Redesigning a minibinder against a DUF3848 domain-containing protein

The binder covered a mostly helical surface on a DUF3848 domain-containing protein from Bacillota. A proline, two isoleucines, two alanines and a tyrosine formed a largely hydrophobic strip there, with an arginine and an asparagine alongside it and two acidic residues at one end.

Target sequence: MNYQEYRQSLNQRLTDKVQRELSSFREEMQAKTPQEIYDAAYQIAMKNEIADCFSNADYSPQAAKAFMKSPNLLQDVYEEWLGREDSHMDELRQTIADFKSYMVKTEKILSGKER

Starting binder, 63 residues: SEKKMKFVKRLAKSFASILELMREQIDKITDPEKKEEDEKLYKEAKESFGKLLKKLEERAKKE

Co-folded model of the target and the binder:
């Protein structure tokens, strides 16, 4: 097996691992109530995005092997993503906050507050 | 941008799958009061996802 074949094989194994972890997570969701599924909407969406990232990635053999050591790589990456200030959830929260500020500012102008 | 629009499209697929999961669980409910309550939740989720996707699409087009 040459280097490129070895690298491709490791990345395929990594993709397959993350896909199995995603399937297990989805099976857990199939036992949840509608409210629990809705409350987990961000987690479901982000785990789908994380799995897509791994499917499209081309890691070095060293990096791929390091990732494969994790017992639940999908969960580990999701938890790391939650700890970042620039997560997609923070972007969503910022959009809502901007809209709330706009609505409050517009209400003040229309109510004629002069101070 | 093309990358932000691609992300919005994938997010839309995720929201559709979330709604399908909710629908599957709602169809299992036998208590009429509980089923009606979760049907309202489903409608709210669909509206919320739709509004968010529309705003994200508009933002992605401006870039």
């Amino acid at each position: 097996m040459n280097y490129q074949e070895y690298r491709q094989s490791l990345n395929q194994r990594l993709t397959d691992k993350v896909q199995r972890e995603l399937s297990s997570f989805r099976e857990e969701m199939q036992a949840k109530t509608p409210q629990e599924i809705y409350d987990a909407a961000y987690q479901i969406a982000m785990k789908n995005e994380i799995a897509d990232c791994f499917s499209n990635a081309d890691y070095s053999p060293q990096a791929a092997k390091a990732f494969m050591k994790s017992p639940n790589l999908l969960q580990d990456v999701y938890e790391e993503w939650l700890g970042r200030e620039d997560s997609h959830m923070d972007e969503l929260r910022q959009t809502i906050a901007d809209f709330k500020s706009y609505m409050v500012k517009t209400e003040k102008i229309l109510s004629g507050k002069e101070r | 941008s093309e990358k932000k629009m691609k992300f919005v499209k994938r997010l839309a697929k995720s929201f559709a799958s979330i709604l399908e999961l909710m629908r599957e669980q709602i169809d299992k409910i036998t208590d009429p009061e509980k089923k009606e309550e979760d049907e309202k939740l489903y409608k709210e989720a669909k509206e919320s996802f739709g509004k968010l996707l529309k705003k994200l699409e508009e933002r992605a087009k401006k870039e």

The binder's first helix ran along this strip, from the target's Glu49 and Asp52 to its Pro34, while the second helix gathered around the target's Tyr38. All structures and binding effects described here were predicted by a model, and none was measured in an experiment. Each round altered the current lead, initially the starting design, and every change refers to the binder.

Round 1 made A45R, replacing a second-helix alanine that rested against the target's Tyr38. The variant was predicted to bind far worse and was dropped. It could not be placed on the target with confidence, plausibly because a long, charged arginine did not fit where a methyl group had met the ring.

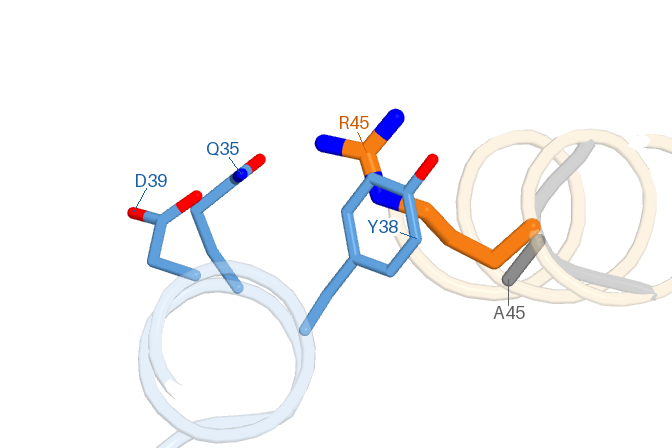
A45R laid onto the earlier pose near target Gln35, Tyr38 and Asp39, with the old side chain gray, the new one orange and target residues blue. In every panel, a dashed line is a polar contact in that particular model; the text follows the consensus of the predictions, so the two can differ.

Round 2 tried R59N, at an arginine with no consistent target contact. Predicted binding was about the same, and the lead stood. The asparagine found no partner either, suggesting that this position mattered little, although the binder's Arg10 added packing against target Asp52.

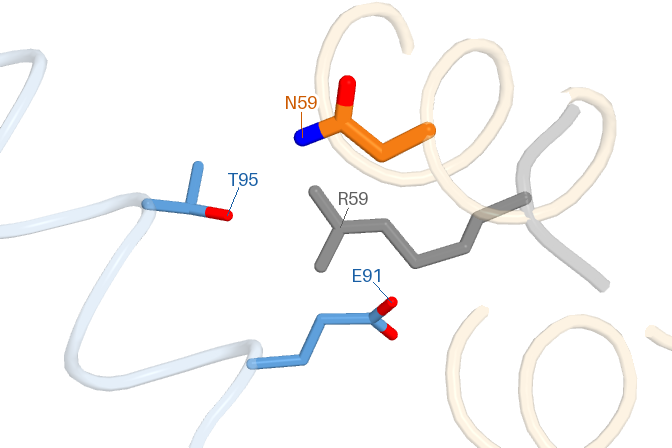
R59N with target Glu91 and Thr95.

In round 3, L21I altered a first-helix leucine lying against the target's Ile37. This design was predicted to bind much worse and was discarded. No reliable bound arrangement emerged. Isoleucine is as large as leucine but branches at the beta carbon, next to the backbone, which may have spoiled the fit or strained the helix.

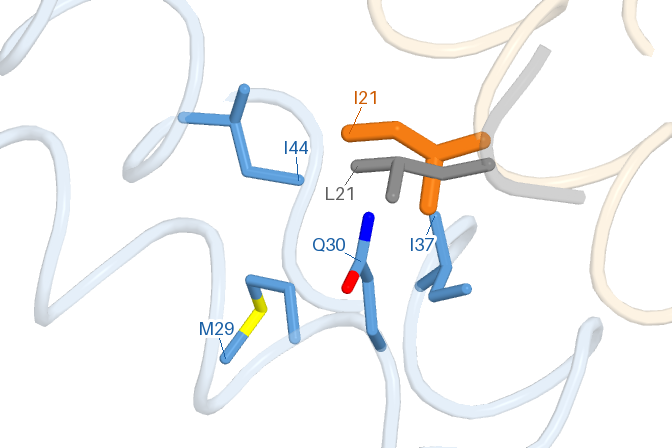
L21I with target Met29, Gln30, Ile37 and Ile44.

Round 4, F7G, removed a phenylalanine ring that leaned on the target's Glu49. The result was predicted to bind worse and was not kept. Glycine made no lasting contact, and a new hydrogen bond from binder Ser17 to target Arg26 apparently did not compensate. Lost packing and glycine's tendency to loosen helices could both have contributed.

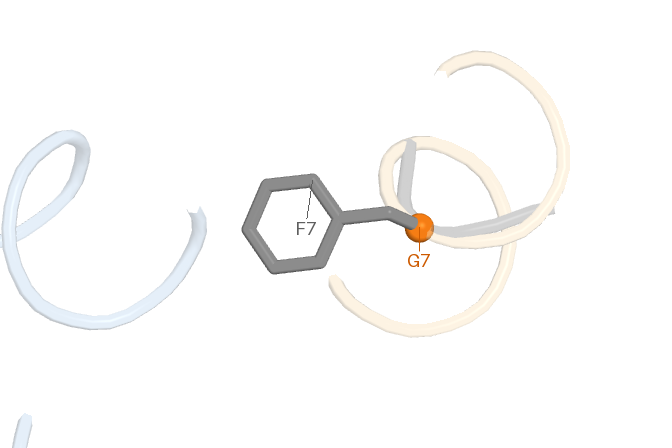
F7G, with the old binder laid onto the new pose and no target residue near enough to draw.

Round 5 applied I18L to an isoleucine seated on the target's Ala41 and Ile44. The lead stayed, as the variant was predicted to bind far worse. Its placement was uncertain, but the loss suggested that this patch required a particular shape as well as hydrophobicity.

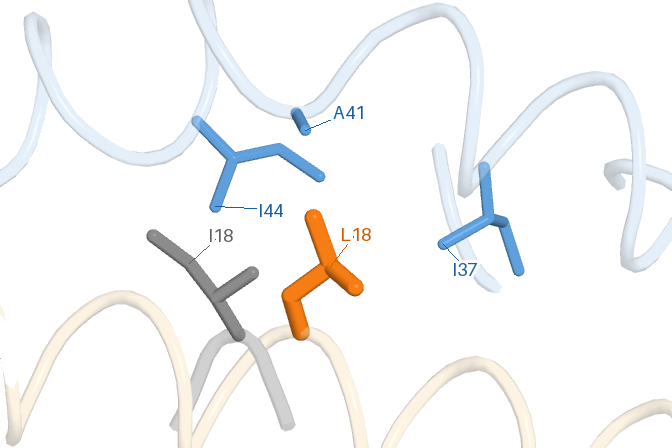
I18L with target Ile37, Ala41 and Ile44.

Round 6 introduced S17E at a first-helix serine that had no stable partner on the target. The design was predicted to bind far better and became the current lead. The binder shifted, and Glu17 lay against target Arg26, formed a salt bridge with it and hydrogen-bonded to target Asn48. The longer, negatively charged side chain probably reached polar groups that serine could not hold.

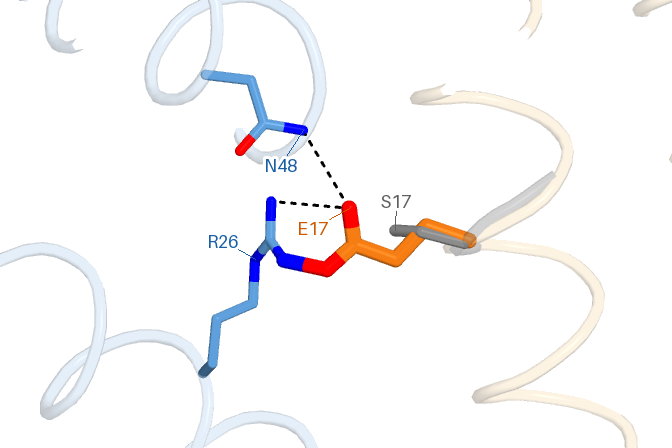
S17E with target Arg26 and Asn48.

In round 7, S14V replaced a serine that touched the target's Ala45 and hydrogen-bonded to its Asn48. Predicted to bind much worse, the variant was set aside. Valine contacted target Ile44, Ala45 and Asn48 but had no hydroxyl for the hydrogen bond. The binder's Glu17 also lost its packing on target Arg26 and its bond to target Asn48, so the added nonpolar bulk seemed to disrupt a shared polar network.

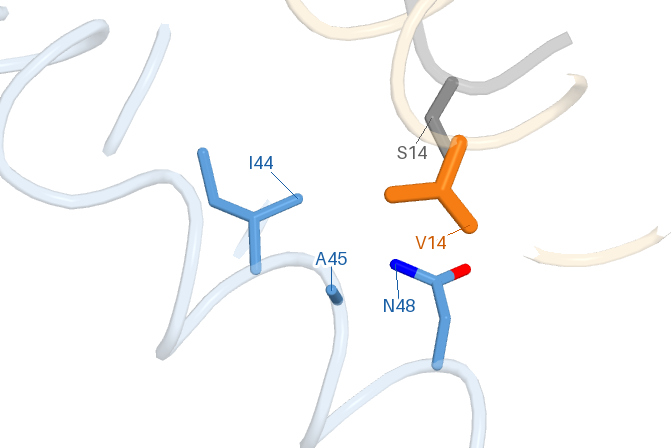
S14V with target Ile44, Ala45 and Asn48.

Round 8 combined F7K/L11Y/L21V/E44V. Binder Phe7 and Leu21 had rested on target Glu49 and Ile37, respectively, while Leu11 grazed target Ala45 and Glu49, and Glu44 grazed target Tyr38. The combination was predicted to bind far worse and was dropped. It gave no dependable complex. Valine's beta branch at position 21 echoed L21I, but any of the four changes could have been responsible.

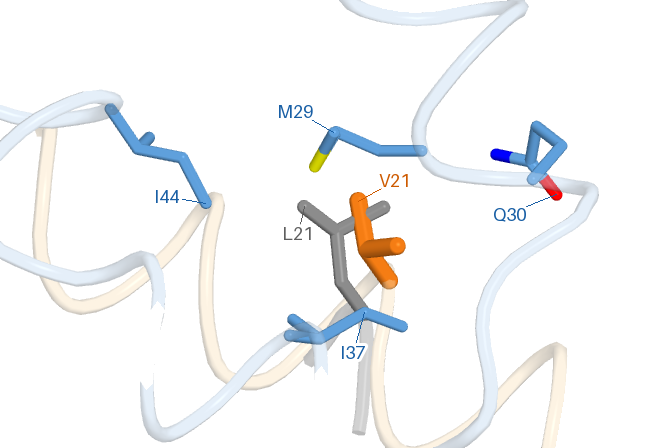
L21V with target Met29, Gln30, Ile37 and Ile44.

Round 9 made S48N at a second-helix serine that only brushed the target's Tyr38. This variant was predicted to bind better, so the current lead now carried S17E/S48N. In a shifted pose, the binder's new Asn48 hydrogen-bonded to that tyrosine. Asparagine's extra reach likely turned a glancing contact into a specific one.

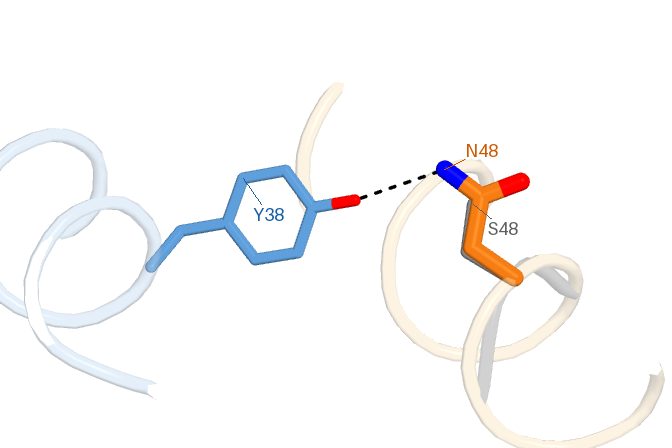
S48N with target Tyr38, the old binder laid onto the new pose.

Round 10 tested L52I, at a leucine without a persistent target contact. Predicted binding was essentially unchanged, and the change was not adopted. The pose moved and Ile52 met target Phe99 and Tyr102, but these contacts outside the main strip brought no evident benefit.

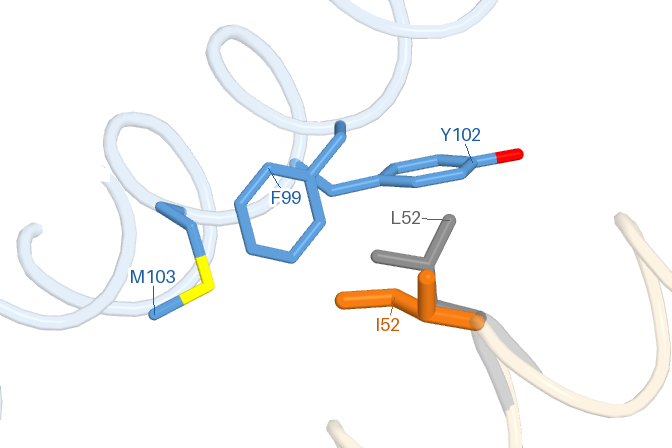
L52I with target Phe99, Tyr102 and Met103, the old binder laid onto the new pose.

Round 11 brought together F7D/E17Q/K28T/A45Y. In the current lead, Phe7 touched target Glu49 and Ile96, Glu17 linked target Arg26 and Asn48, Ala45 met target Tyr38, and Lys28 had no regular partner. The variant was predicted to bind much worse and was discarded. It could not be positioned reliably. Placing an acid near target Glu49, removing the salt bridge's negative charge and crowding target Tyr38 were all plausible causes that this round could not separate.

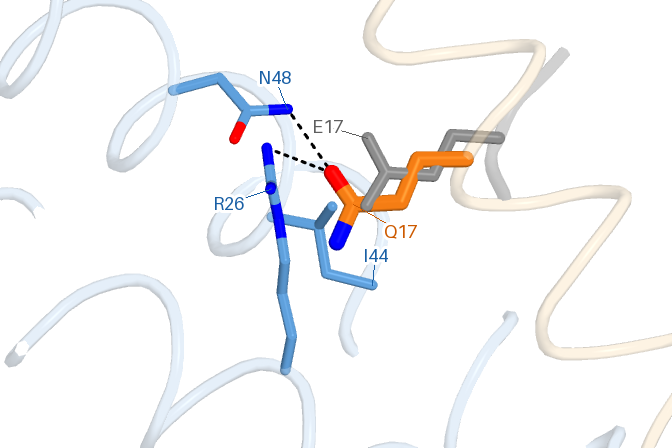
E17Q with target Arg26, Ile44 and Asn48.

In round 12, K51A shortened a lysine that made no sustained contact with the target. The design was predicted to bind about as well as the lead, which was retained. Although the pose shifted, alanine also stayed out of the interface, so the lysine appeared dispensable for binding.

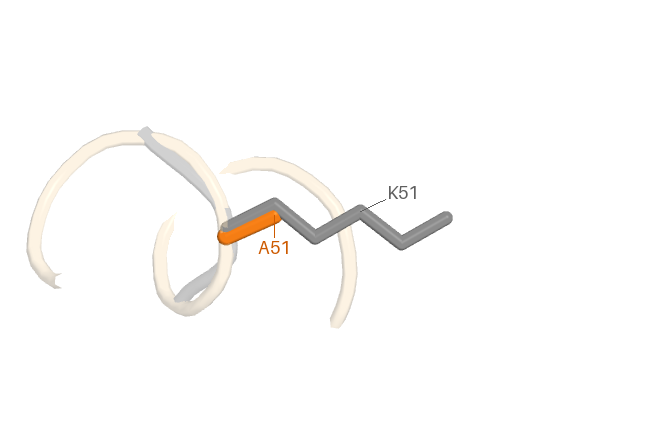
K51A, with the old binder laid onto the new pose and no target residue near enough to draw.

Round 13 tried L21M/Q25L/L56R/E63M. Binder Leu21 lay on target Ile37, and Gln25 touched target Pro34 while hydrogen-bonding to the backbone of target Gln30. Binder Leu56 and Glu63 had no regular contacts. This set was predicted to bind far worse and was not kept. With the binder repositioned, Met21 met target Ile37 and Ile44, and Leu25 met target Pro34 and Ile37. The lost backbone hydrogen bond was a reasonable suspect, though Q25L was not tested alone.

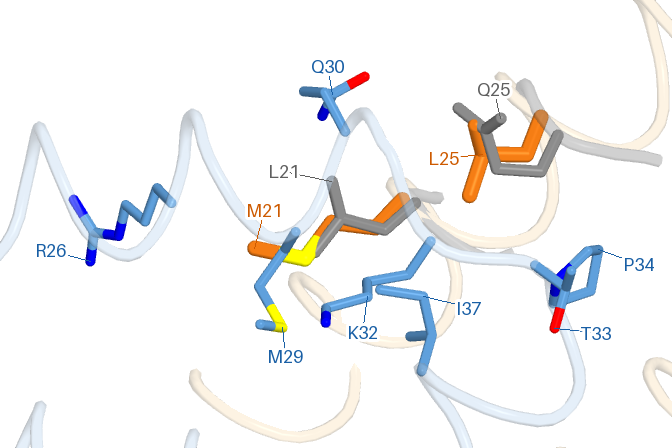
Q25L and L21M with target residues including Met29, Gln30, Pro34 and Ile37.

Round 14 made S14N/E17L/A45T/E63Q. Binder Ser14 and Glu17 both hydrogen-bonded to target Asn48, with the serine also touching target Ala45 and the glutamate pairing with target Arg26. The binder's own Ala45 sat against target Tyr38, and its Glu63 had no lasting partner. The lead held, because the variant was predicted to bind much worse. No trustworthy pose was found. Leucine could not have kept glutamate's polar bonds, and the larger residues at 14 and 45 may have crowded the interface, but their shares of the loss were unknown.

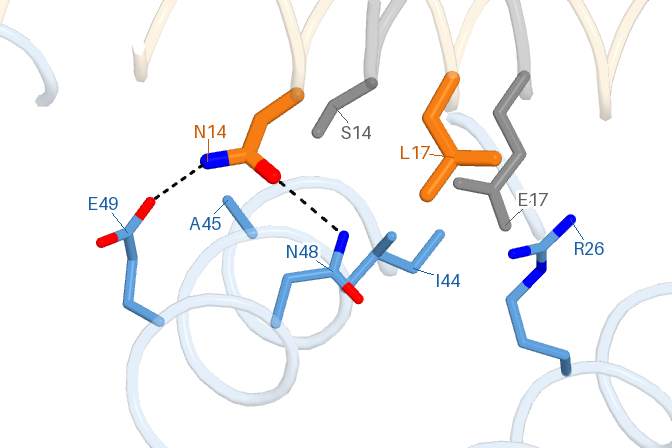
S14N and E17L with target Arg26, Ile44, Ala45, Asn48 and Glu49.

Round 15 combined L21M/G50A/L52I/K55A. Of the replaced residues, only Leu21 consistently touched the target, at Ile37. The design was predicted to bind better and became the current lead with all four changes. The pose shifted, and Met21 spread across target Met29, Gln30, Ile37 and Ile44, while the other three positions stayed out of the interface. Flexible, unbranched methionine may have filled this patch more fully, and alanine in place of glycine may have steadied the second helix. Neither could be credited alone, especially as L21M had also been part of the set rejected in round 13.

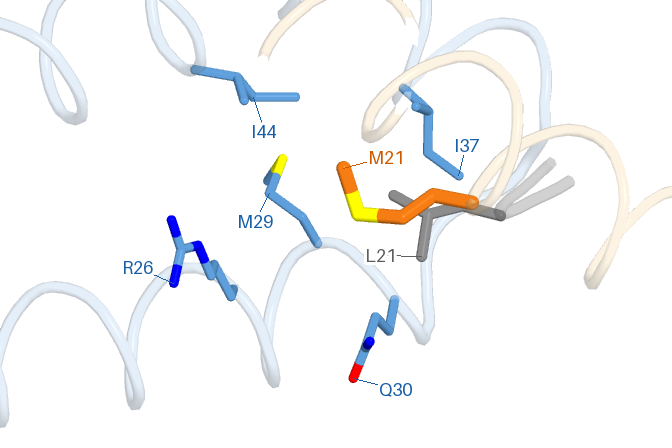
L21M with target Arg26, Met29, Gln30, Ile37 and Ile44.

Round 16 reversed a charge with R59D, at an arginine that still lacked a stable target contact. Predicted binding hardly moved, and the lead remained. Aspartate gained no partner, consistent with the tolerance seen for asparagine there.

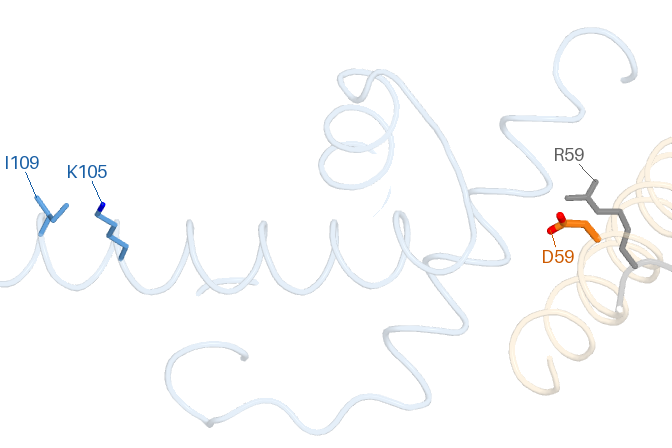
R59D with target Lys105 and Ile109.

The best design overall came from round 15 and carried S17E/L21M/S48N/G50A/L52I/K55A. It was predicted to bind far better than the start, with a confidently modelled interface.

Final binder: SEKKMKFVKRLAKSFAEILEMMREQIDKITDPEKKEEDEKLYKEAKENFAKILKALEERAKKE

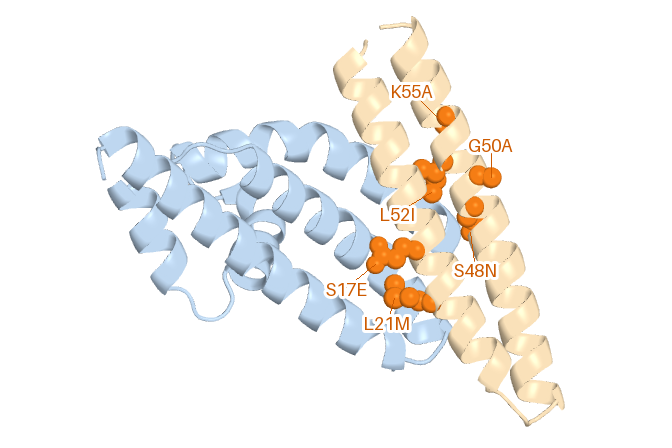
The whole final complex, with the target pale blue, the binder pale orange and side chains that differ from the start shown as orange spheres.

The predictions favored a binder that fitted the hydrophobic strip closely and satisfied the polar groups around it. On the first helix, that meant Ile18 on target Ala41 and Ile44, methionine or leucine at 21 on target Ile37, and Phe7 against target Glu49. It also meant a small, polar Ser14 and an acidic Glu17 sharing target Asn48, with the glutamate paired to target Arg26. On the second helix, a small Ala45 and a hydrogen-bonding Asn48 suited target Tyr38. Other contacts persisted without being tested individually: binder Arg10 paired with target Glu49 and Asp52, binder Gln25 bonded to the backbone of target Gln30, and binder Met22, Ile26, Asp38, Leu41 and Phe49 covered the area around target Pro34 and Tyr38.

The predictions disfavored glycine at binder position 7, valine at 14, leucine at 18, isoleucine at 21 and arginine at 45. Less directly, they argued against other bulky residues at 45 and against giving up the charge at 17 or the hydrogen bond at 25. Binder positions 51, 52 and 59 tolerated the changes tried, whereas on the central strip even an exchange of leucine and isoleucine was predicted to be costly.